# Side-chain swaps in a minibinder against a ragweed O-methyltransferase dimerisation domain

A helical methionine, flanked by leucines and a nearby arginine, marks the binding site on the plant O-methyltransferase dimerisation domain-containing protein of *Ambrosia artemisiifolia*.

Target sequence: MLDSREEHFNHAMELVTSVALPMVLLSAIKLKVLETIAKAGPDAQLTAHEIASRLSISNQNAPNMLDRMLRLLASHSIVTCSQQDHESTPVRVYGLAPVATHFIPNEDGASLGALLEMHLDKTVFDHTW

Starting minibinder, 77 residues: SEVLDALETVVDAPILETFVEAGDPSDVDPDELERAIERKVRRMVRRYEESGVDVDPDDVEELLEDARDEIEDFANN

In silico complex, binder last:
């Protein structure tokens, strides 16, 4: 049984970290992270390294940076996260949660991503870079 | 901790986005990017502290040093 103080603290921390979520989600959309997972198939699960490779990002720190972004998205149910063994070492793999489809642009570039960007520009003190 | 994880992500996202959008690393002003990240991190730390969440100042300085190193790594790649 969790201590009620611990449960309340965890909830408070989720509220506090939610300030970062809109910004991180917008960056993931602009980097085409969600689109990349979608293009790998409807049930695709990719490591951060595989996503970086598909995006042609050659910097060797990029997979770790993407992994941190994806963990934040997973903690808010934007993506799924599970473990896969690679050469006997567990690695995280990420897939799309159902809500993610609303943030992948269609042929006309339409998605909730544009609404998110407009909202951050007008009402949130944090903005896109 | 979840706070530090969130702060690390707030550092990582603009670095990745900036260098990927620029394409050519020489088009990025690394000092301006570092200053922009520092301002955002310190603003978020201030908000955490106002909400009663203590953030270890040594962890914040380590985070900003790591951000500088990551920016330099991207700029030299």
């Amino acid at each position: 049984m969790l201590d009620s103080r611990e449960e309340h603290f965890n909830h408070a921390m989720e509220l506090v970290t939610s300030v970062a979520l809109p910004m991180v989600l917008l960056s993931a959309i602009k980097l085409k992270v969600l689109e990349t997972i979608a293009k790998a198939g409807p049930d695709a699960q990719l490591t951060a390294h595989e996503i970086a490779s598909r995006l042609s990002i050659s910097n060797q720190n990029a997979p770790n940076m993407l992994d941190r972004m994806l963990r934040l998205l997973a903690s808010h149910s934007i993506v799924t996260c599970s473990q896969q063994d690679h050469e006997s070492t567990p690695v995280r793999v990420y897939g799309l949660a159902p809500v993610a489809t609303h943030f992948i642009p269609n042929e006309d570039g339409a998605s909730l991503g544009a609404l998110l960007e407009m909202h951050l520009d007008k009402t949130v003190f944090d903005h896109t870079w | 901790s979840e706070v530090l994880d969130a702060l690390e992500t707030v550092v990582d996202a603009p670095i990745l986005e900036t260098f990927v959008e620029a394409g050519d690393p020489s088009d990025v002003d690394p000092d301006e990017l570092e200053r922009a990240i520092e301002r955002k991190v310190r603003r978020m730390v201030r908000r955490y502290e106002e909400s009663g969440v203590d953030v270890d100042p040594d962890d914040v300085e380590e985070l900003l040093e790591d951000a500088r190193d990551e920016i330099e790594d991207f700029a030299n790649n």

That methionine, target M65, meets both helix 1 and helix 3 of the binder. Helix 1 runs along a largely hydrophobic surface bordered by target K30 and R68, while helix 2 covers the target stretch from V16 to M23. All structures here are predicted, and every binding outcome is computed from their interfaces rather than measured. Each mutant is made from, and compared with, the working design, meaning the best sequence so far.

## The central face of helix 1 and its neighbours

The first mutant combines T9->Y in helix 1 with F74->A in helix 3, and is predicted to weaken binding greatly. Binder T9 normally nestles against target V24, M69 and L72, while binder F74 rests on target N59 and M65. The mutant cannot be placed reliably on the target. Crowding by tyrosine and loss of the phenyl ring are both plausible causes, but the pair does not separate them.

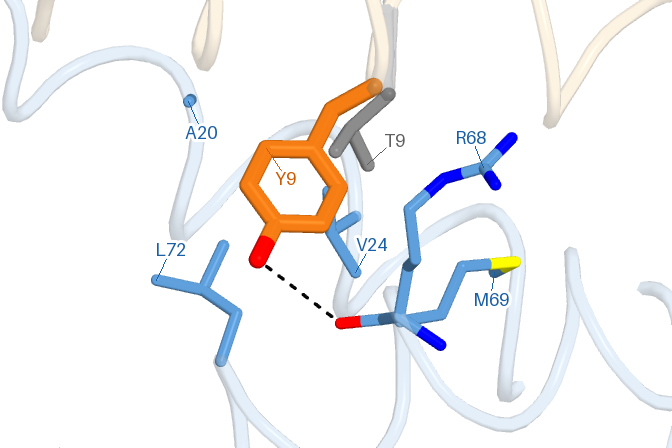
T9->Y beside target V24, M69 and L72, with the old side chain in gray, the new one in orange and target residues in blue. Each close-up shows one of several predicted models, with close polar atoms joined by dashes; the text goes by what most predictions agree on, which may be fewer bonds.

A13->L, a turn further along helix 1, weakens predicted binding. Alanine touches target M69; leucine also reaches target V24 and S27, but the salt bridge from binder E17 to target K30 disappears. The extra bulk may disturb how the helix sits, and alanine stays.

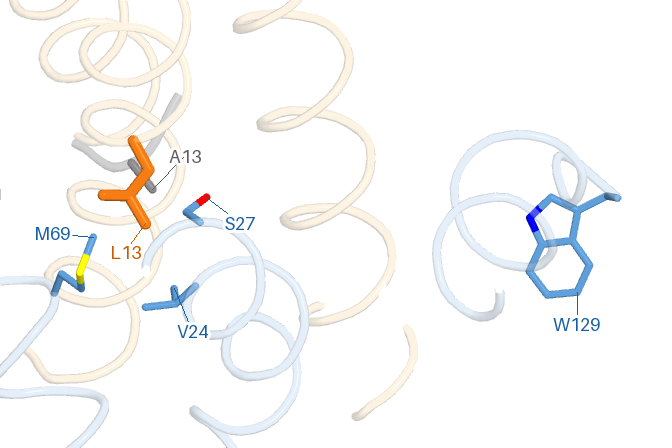
A13->L with target V24, S27, M69 and W129.

## The end of helix 2

S51->R is predicted to strengthen binding and enters the working design. Serine has no consistent partner, whereas arginine lies against target V19. Since valine offers no charge to pair with, the gain probably comes from the reach of arginine's long aliphatic stem.

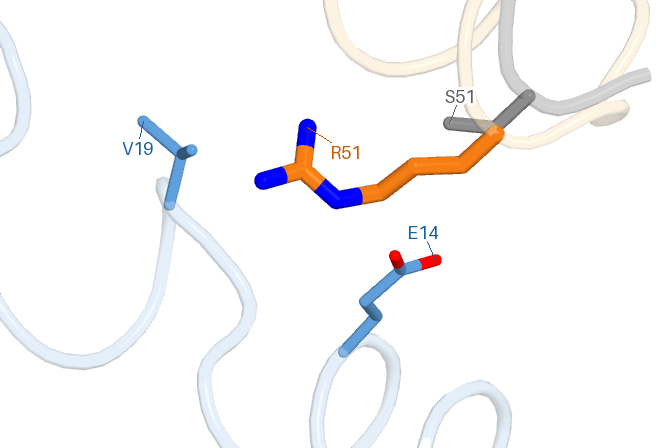
S51->R near target E14 and V19, with the old binder overlaid on the new pose.

## Helix 1 between target R68 and K30

With E8->M, predicted binding is essentially unchanged, and the swap is set aside. Methionine still leans on target R68 but cannot form glutamate's salt bridge to it. Elsewhere, binder V10 gains contact with target M23, and binder R43 hydrogen-bonds to the backbone of target V124. Either the bridge matters little or these gains offset it.

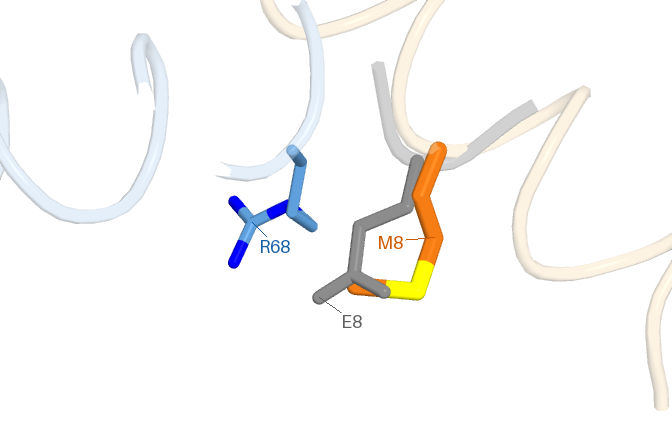
E8->M next to target R68.

The swap D12->N is predicted to weaken binding. Asparagine keeps the contact with target M65 but loses the salt bridge to target R68. Binder L16 also shifts from target M65 to I57, and new contacts from binder V10 and E70 to target M23 and N61, respectively, do not compensate. Because aspartate and asparagine are similar in size, the charge is the likely asset.

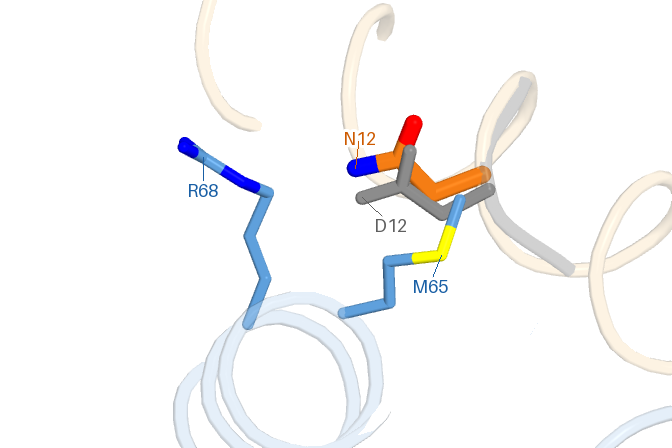
D12->N with target M65 and R68.

Pairing E17->L with M44->L in helix 2 leaves predicted binding about level, so neither is kept. Binder position 17 trades a hydrogen bond to target S27 and a salt bridge to K30 for packing against target S27, K30 and L31. Binder position 44 retains target V19 but releases A20 and M23, and binder L16 loses target M65. Gains and losses may cancel.

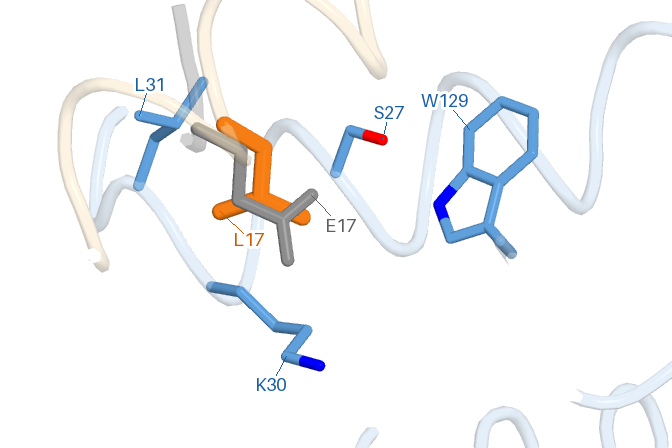
E17->L among target S27, K30, L31 and W129.

A13->I is expected to weaken binding. Isoleucine meets target M23, V24 and S27 in place of M69, and binder E17 stops packing against target K30. As both leucine and isoleucine fare worse than alanine, this position appears to need a small side chain that lets the helix sit close.

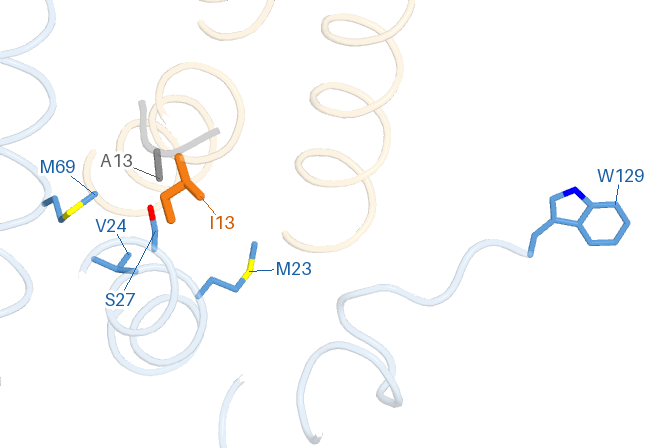
A13->I with target M23, V24, S27 and M69.

## Helix 2 around target V19

R51->M makes no appreciable difference to predicted binding, and arginine remains. Methionine contacts target L15 rather than V19. That a neutral side chain serves about as well supports the idea that length matters more than charge here.

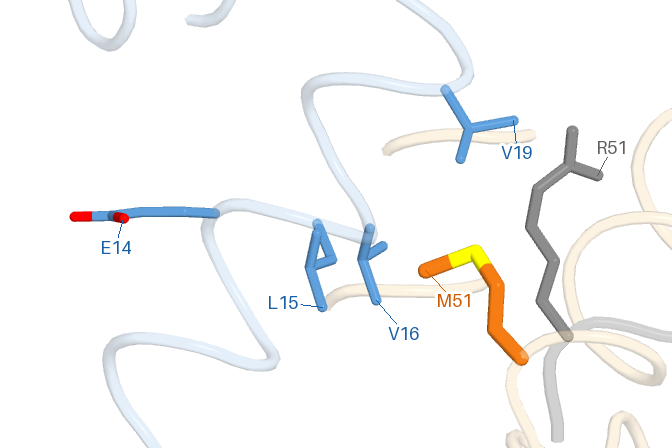
R51->M near target E14, L15, V16 and V19.

Together, K40->M and R47->Y are predicted to weaken binding sharply. The new side chains keep the old partners, target M23 and V19 respectively, yet the binder moves on the target and its L16 loses touch with target M65. The local contacts do not explain so large a drop, and neither swap can be blamed alone.

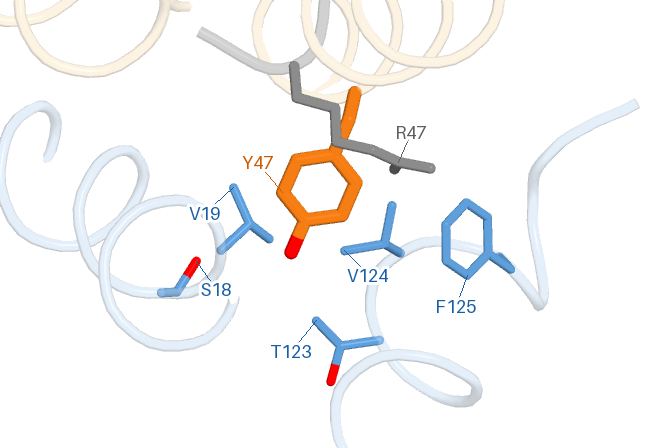
R47->Y with target S18, V19, V124 and F125.

## Helix 3 over target M65

For E70->Q, the prediction is stronger binding, and the swap is carried forward. In the working design, glutamate forms a salt bridge with target R68; glutamine instead settles on target M65. With binder E8 and D12 already available to pair with that arginine, covering the methionine with a neutral side chain may be worth more than another acid.

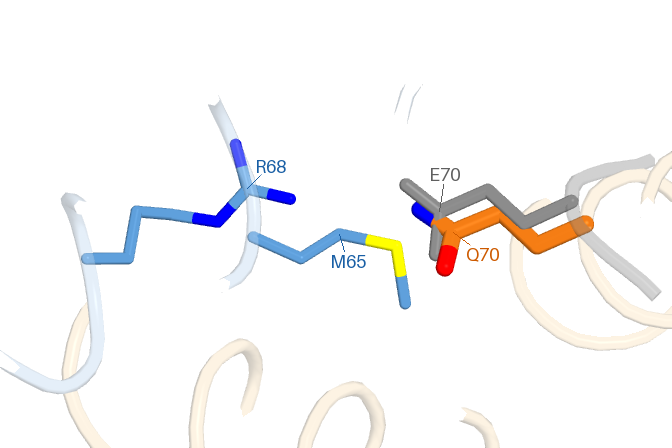
E70->Q beside target M65 and R68.

F74->M is predicted to weaken binding. Methionine holds on to target N59 but not M65, and binder D73 loses its hydrogen bond to target N59. Added contacts from binder T9 to target R68 and from binder E17 to target L31 do not make up the difference. The broad, rigid ring seems better suited to spanning this surface than a flexible chain.

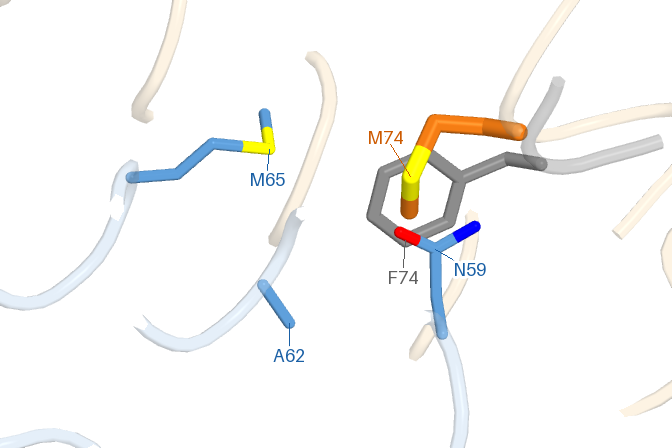
F74->M with target N59, A62 and M65.

## Contacts along the target helix from V19 to L31

Predicted binding holds steady with E17->T, which is not adopted. Threonine still touches target K30 but gives up the salt bridge to it and the hydrogen bond to target S27. These polar bonds may add little, as is common where water competes for them.

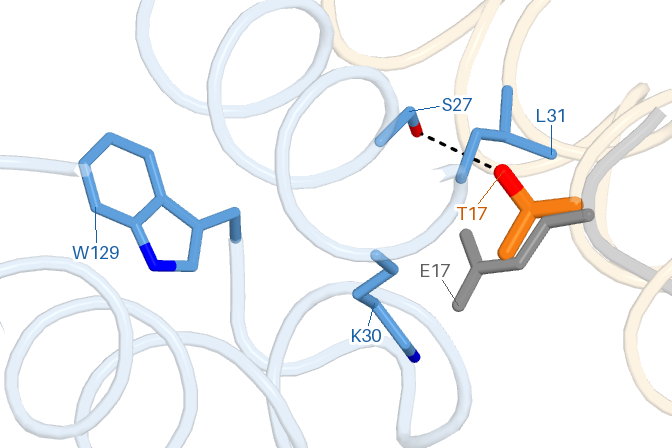
E17->T near target S27, K30, L31 and W129.

M44->E has little effect on predicted binding, and methionine is retained. Glutamate keeps target V19 while losing A20 and M23, and binder T9 exchanges target V24 and M69 for R68. The contacts do not explain why this loss of hydrophobic packing is tolerated.

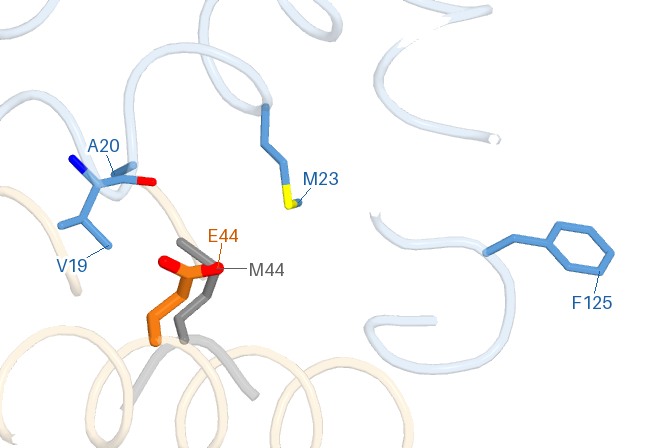
M44->E with target V19, A20, M23 and F125.

## The target N59 loop and adjoining pocket

The mutant carrying P14->M and N77->S is predicted to strengthen binding, and both swaps join the working design. At the binder's C terminus, asparagine only grazes target N59, whereas serine sits against it and forms a hydrogen bond. Binder position 14 has no persistent contact just before or after the swap, though removing a proline could regularise helix 1. Binder T9 also gains target R68, and binder R46 gains target W129. Either swap, or both, may be responsible.

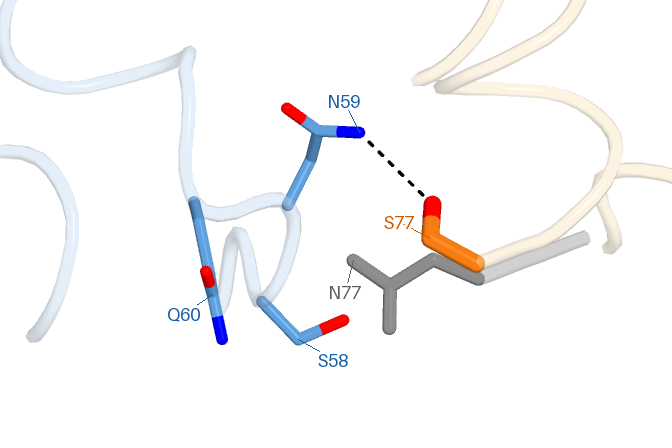
N77->S beside target S58, N59 and Q60.

L16->K, in helix 1, is predicted to weaken binding severely. Leucine fills a pocket lined by target L31, A62, M65 and L66; with lysine, no dependable binding arrangement emerges. The likely reason is the cost of burying a charge among nonpolar side chains.

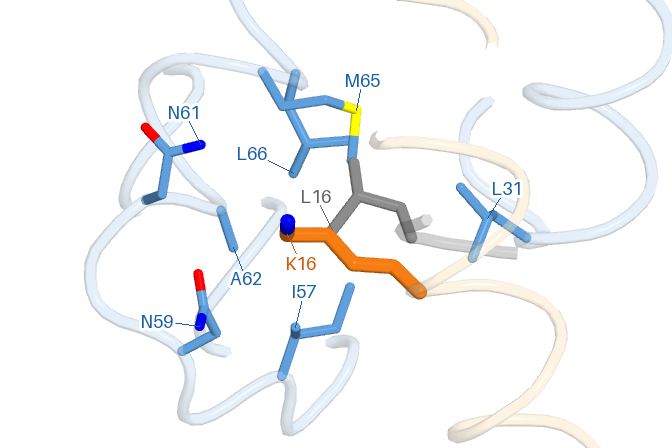
L16->K among target L31, I57, A62, M65 and L66.

## The edge near target W129

R46->L neither strengthens nor weakens predicted binding noticeably, so arginine stays in helix 2. Its contact with target W129 is lost, and leucine finds no lasting replacement. The tryptophan ends the modelled target chain and may be too mobile to provide much anchorage.

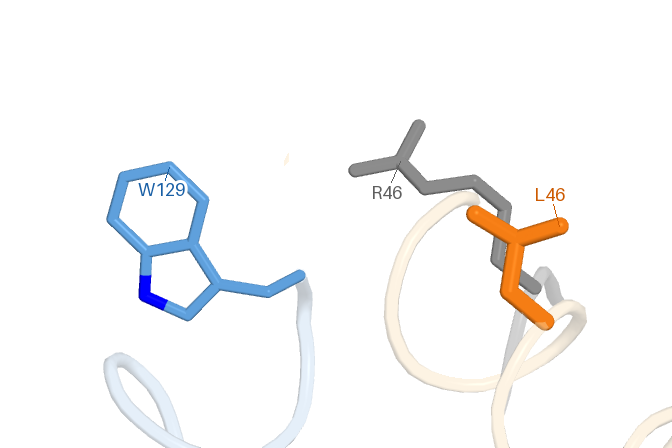
R46->L with target W129.

Combining E17->T with R43->Q gives about the same predicted binding, and the working design stands. Threonine this time preserves the hydrogen bond to target S27 and the contact with K30, without the salt bridge. Glutamine leaves target W129 and merely brushes V124. Binder R46 also loses target W129, while binder R47 gains target V19. Again, both the salt bridge and the tryptophan contacts appear dispensable.

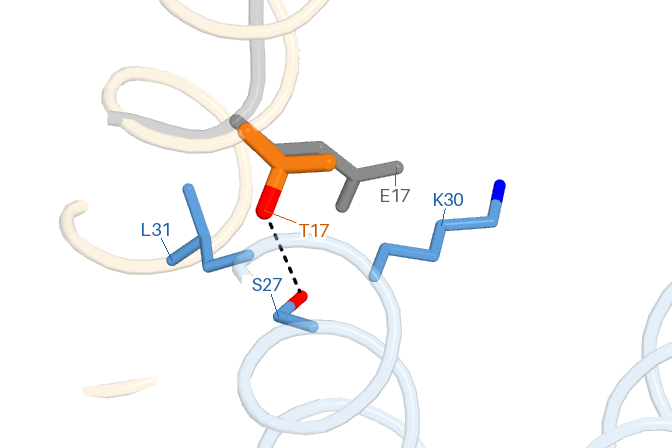
E17->T beside target S27, K30 and L31.

## The interface as a whole

The best design carries P14->M, S51->R, E70->Q and N77->S. It is predicted to bind far more strongly than the starting design, and its interface is modelled with confidence.

Final sequence: SEVLDALETVVDAMILETFVEAGDPSDVDPDELERAIERKVRRMVRRYEERGVDVDPDDVEELLEDARDQIEDFANS

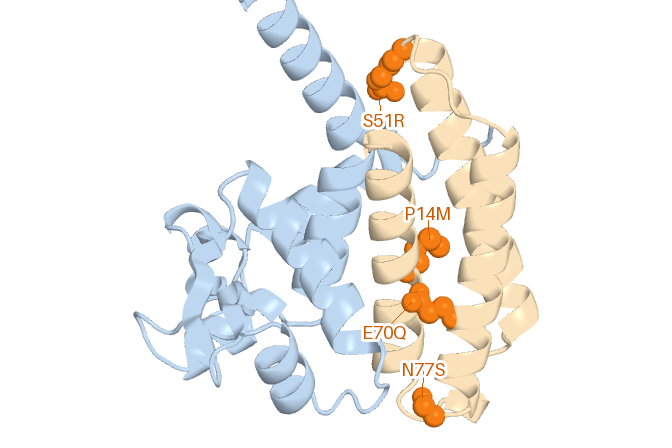
The final complex, with the target in pale blue, the binder in pale orange and side chains that differ from the start as orange spheres.

The predictions favor a binder whose helix 1 fits closely, with hydrophobic L16 in the pocket beside target M65, a small residue at 13 against target M69, and an acid at 12 facing target R68. Compact T9 is best retained, although it is changed only as part of a pair. On helix 3, they favor neutral glutamine at 70 and an aromatic ring at 74, both covering target M65. A long side chain at binder position 51 helps, as does serine at 77, near target N59, together with methionine at 14.

Binder positions 8, 17, 43, 44 and 46 tolerate the swaps tried, without gain. The changes to avoid are a positive charge at 16, added bulk at 13, loss of the charge at 12 or the ring at 74, and the pairs T9->Y with F74->A and K40->M with R47->Y.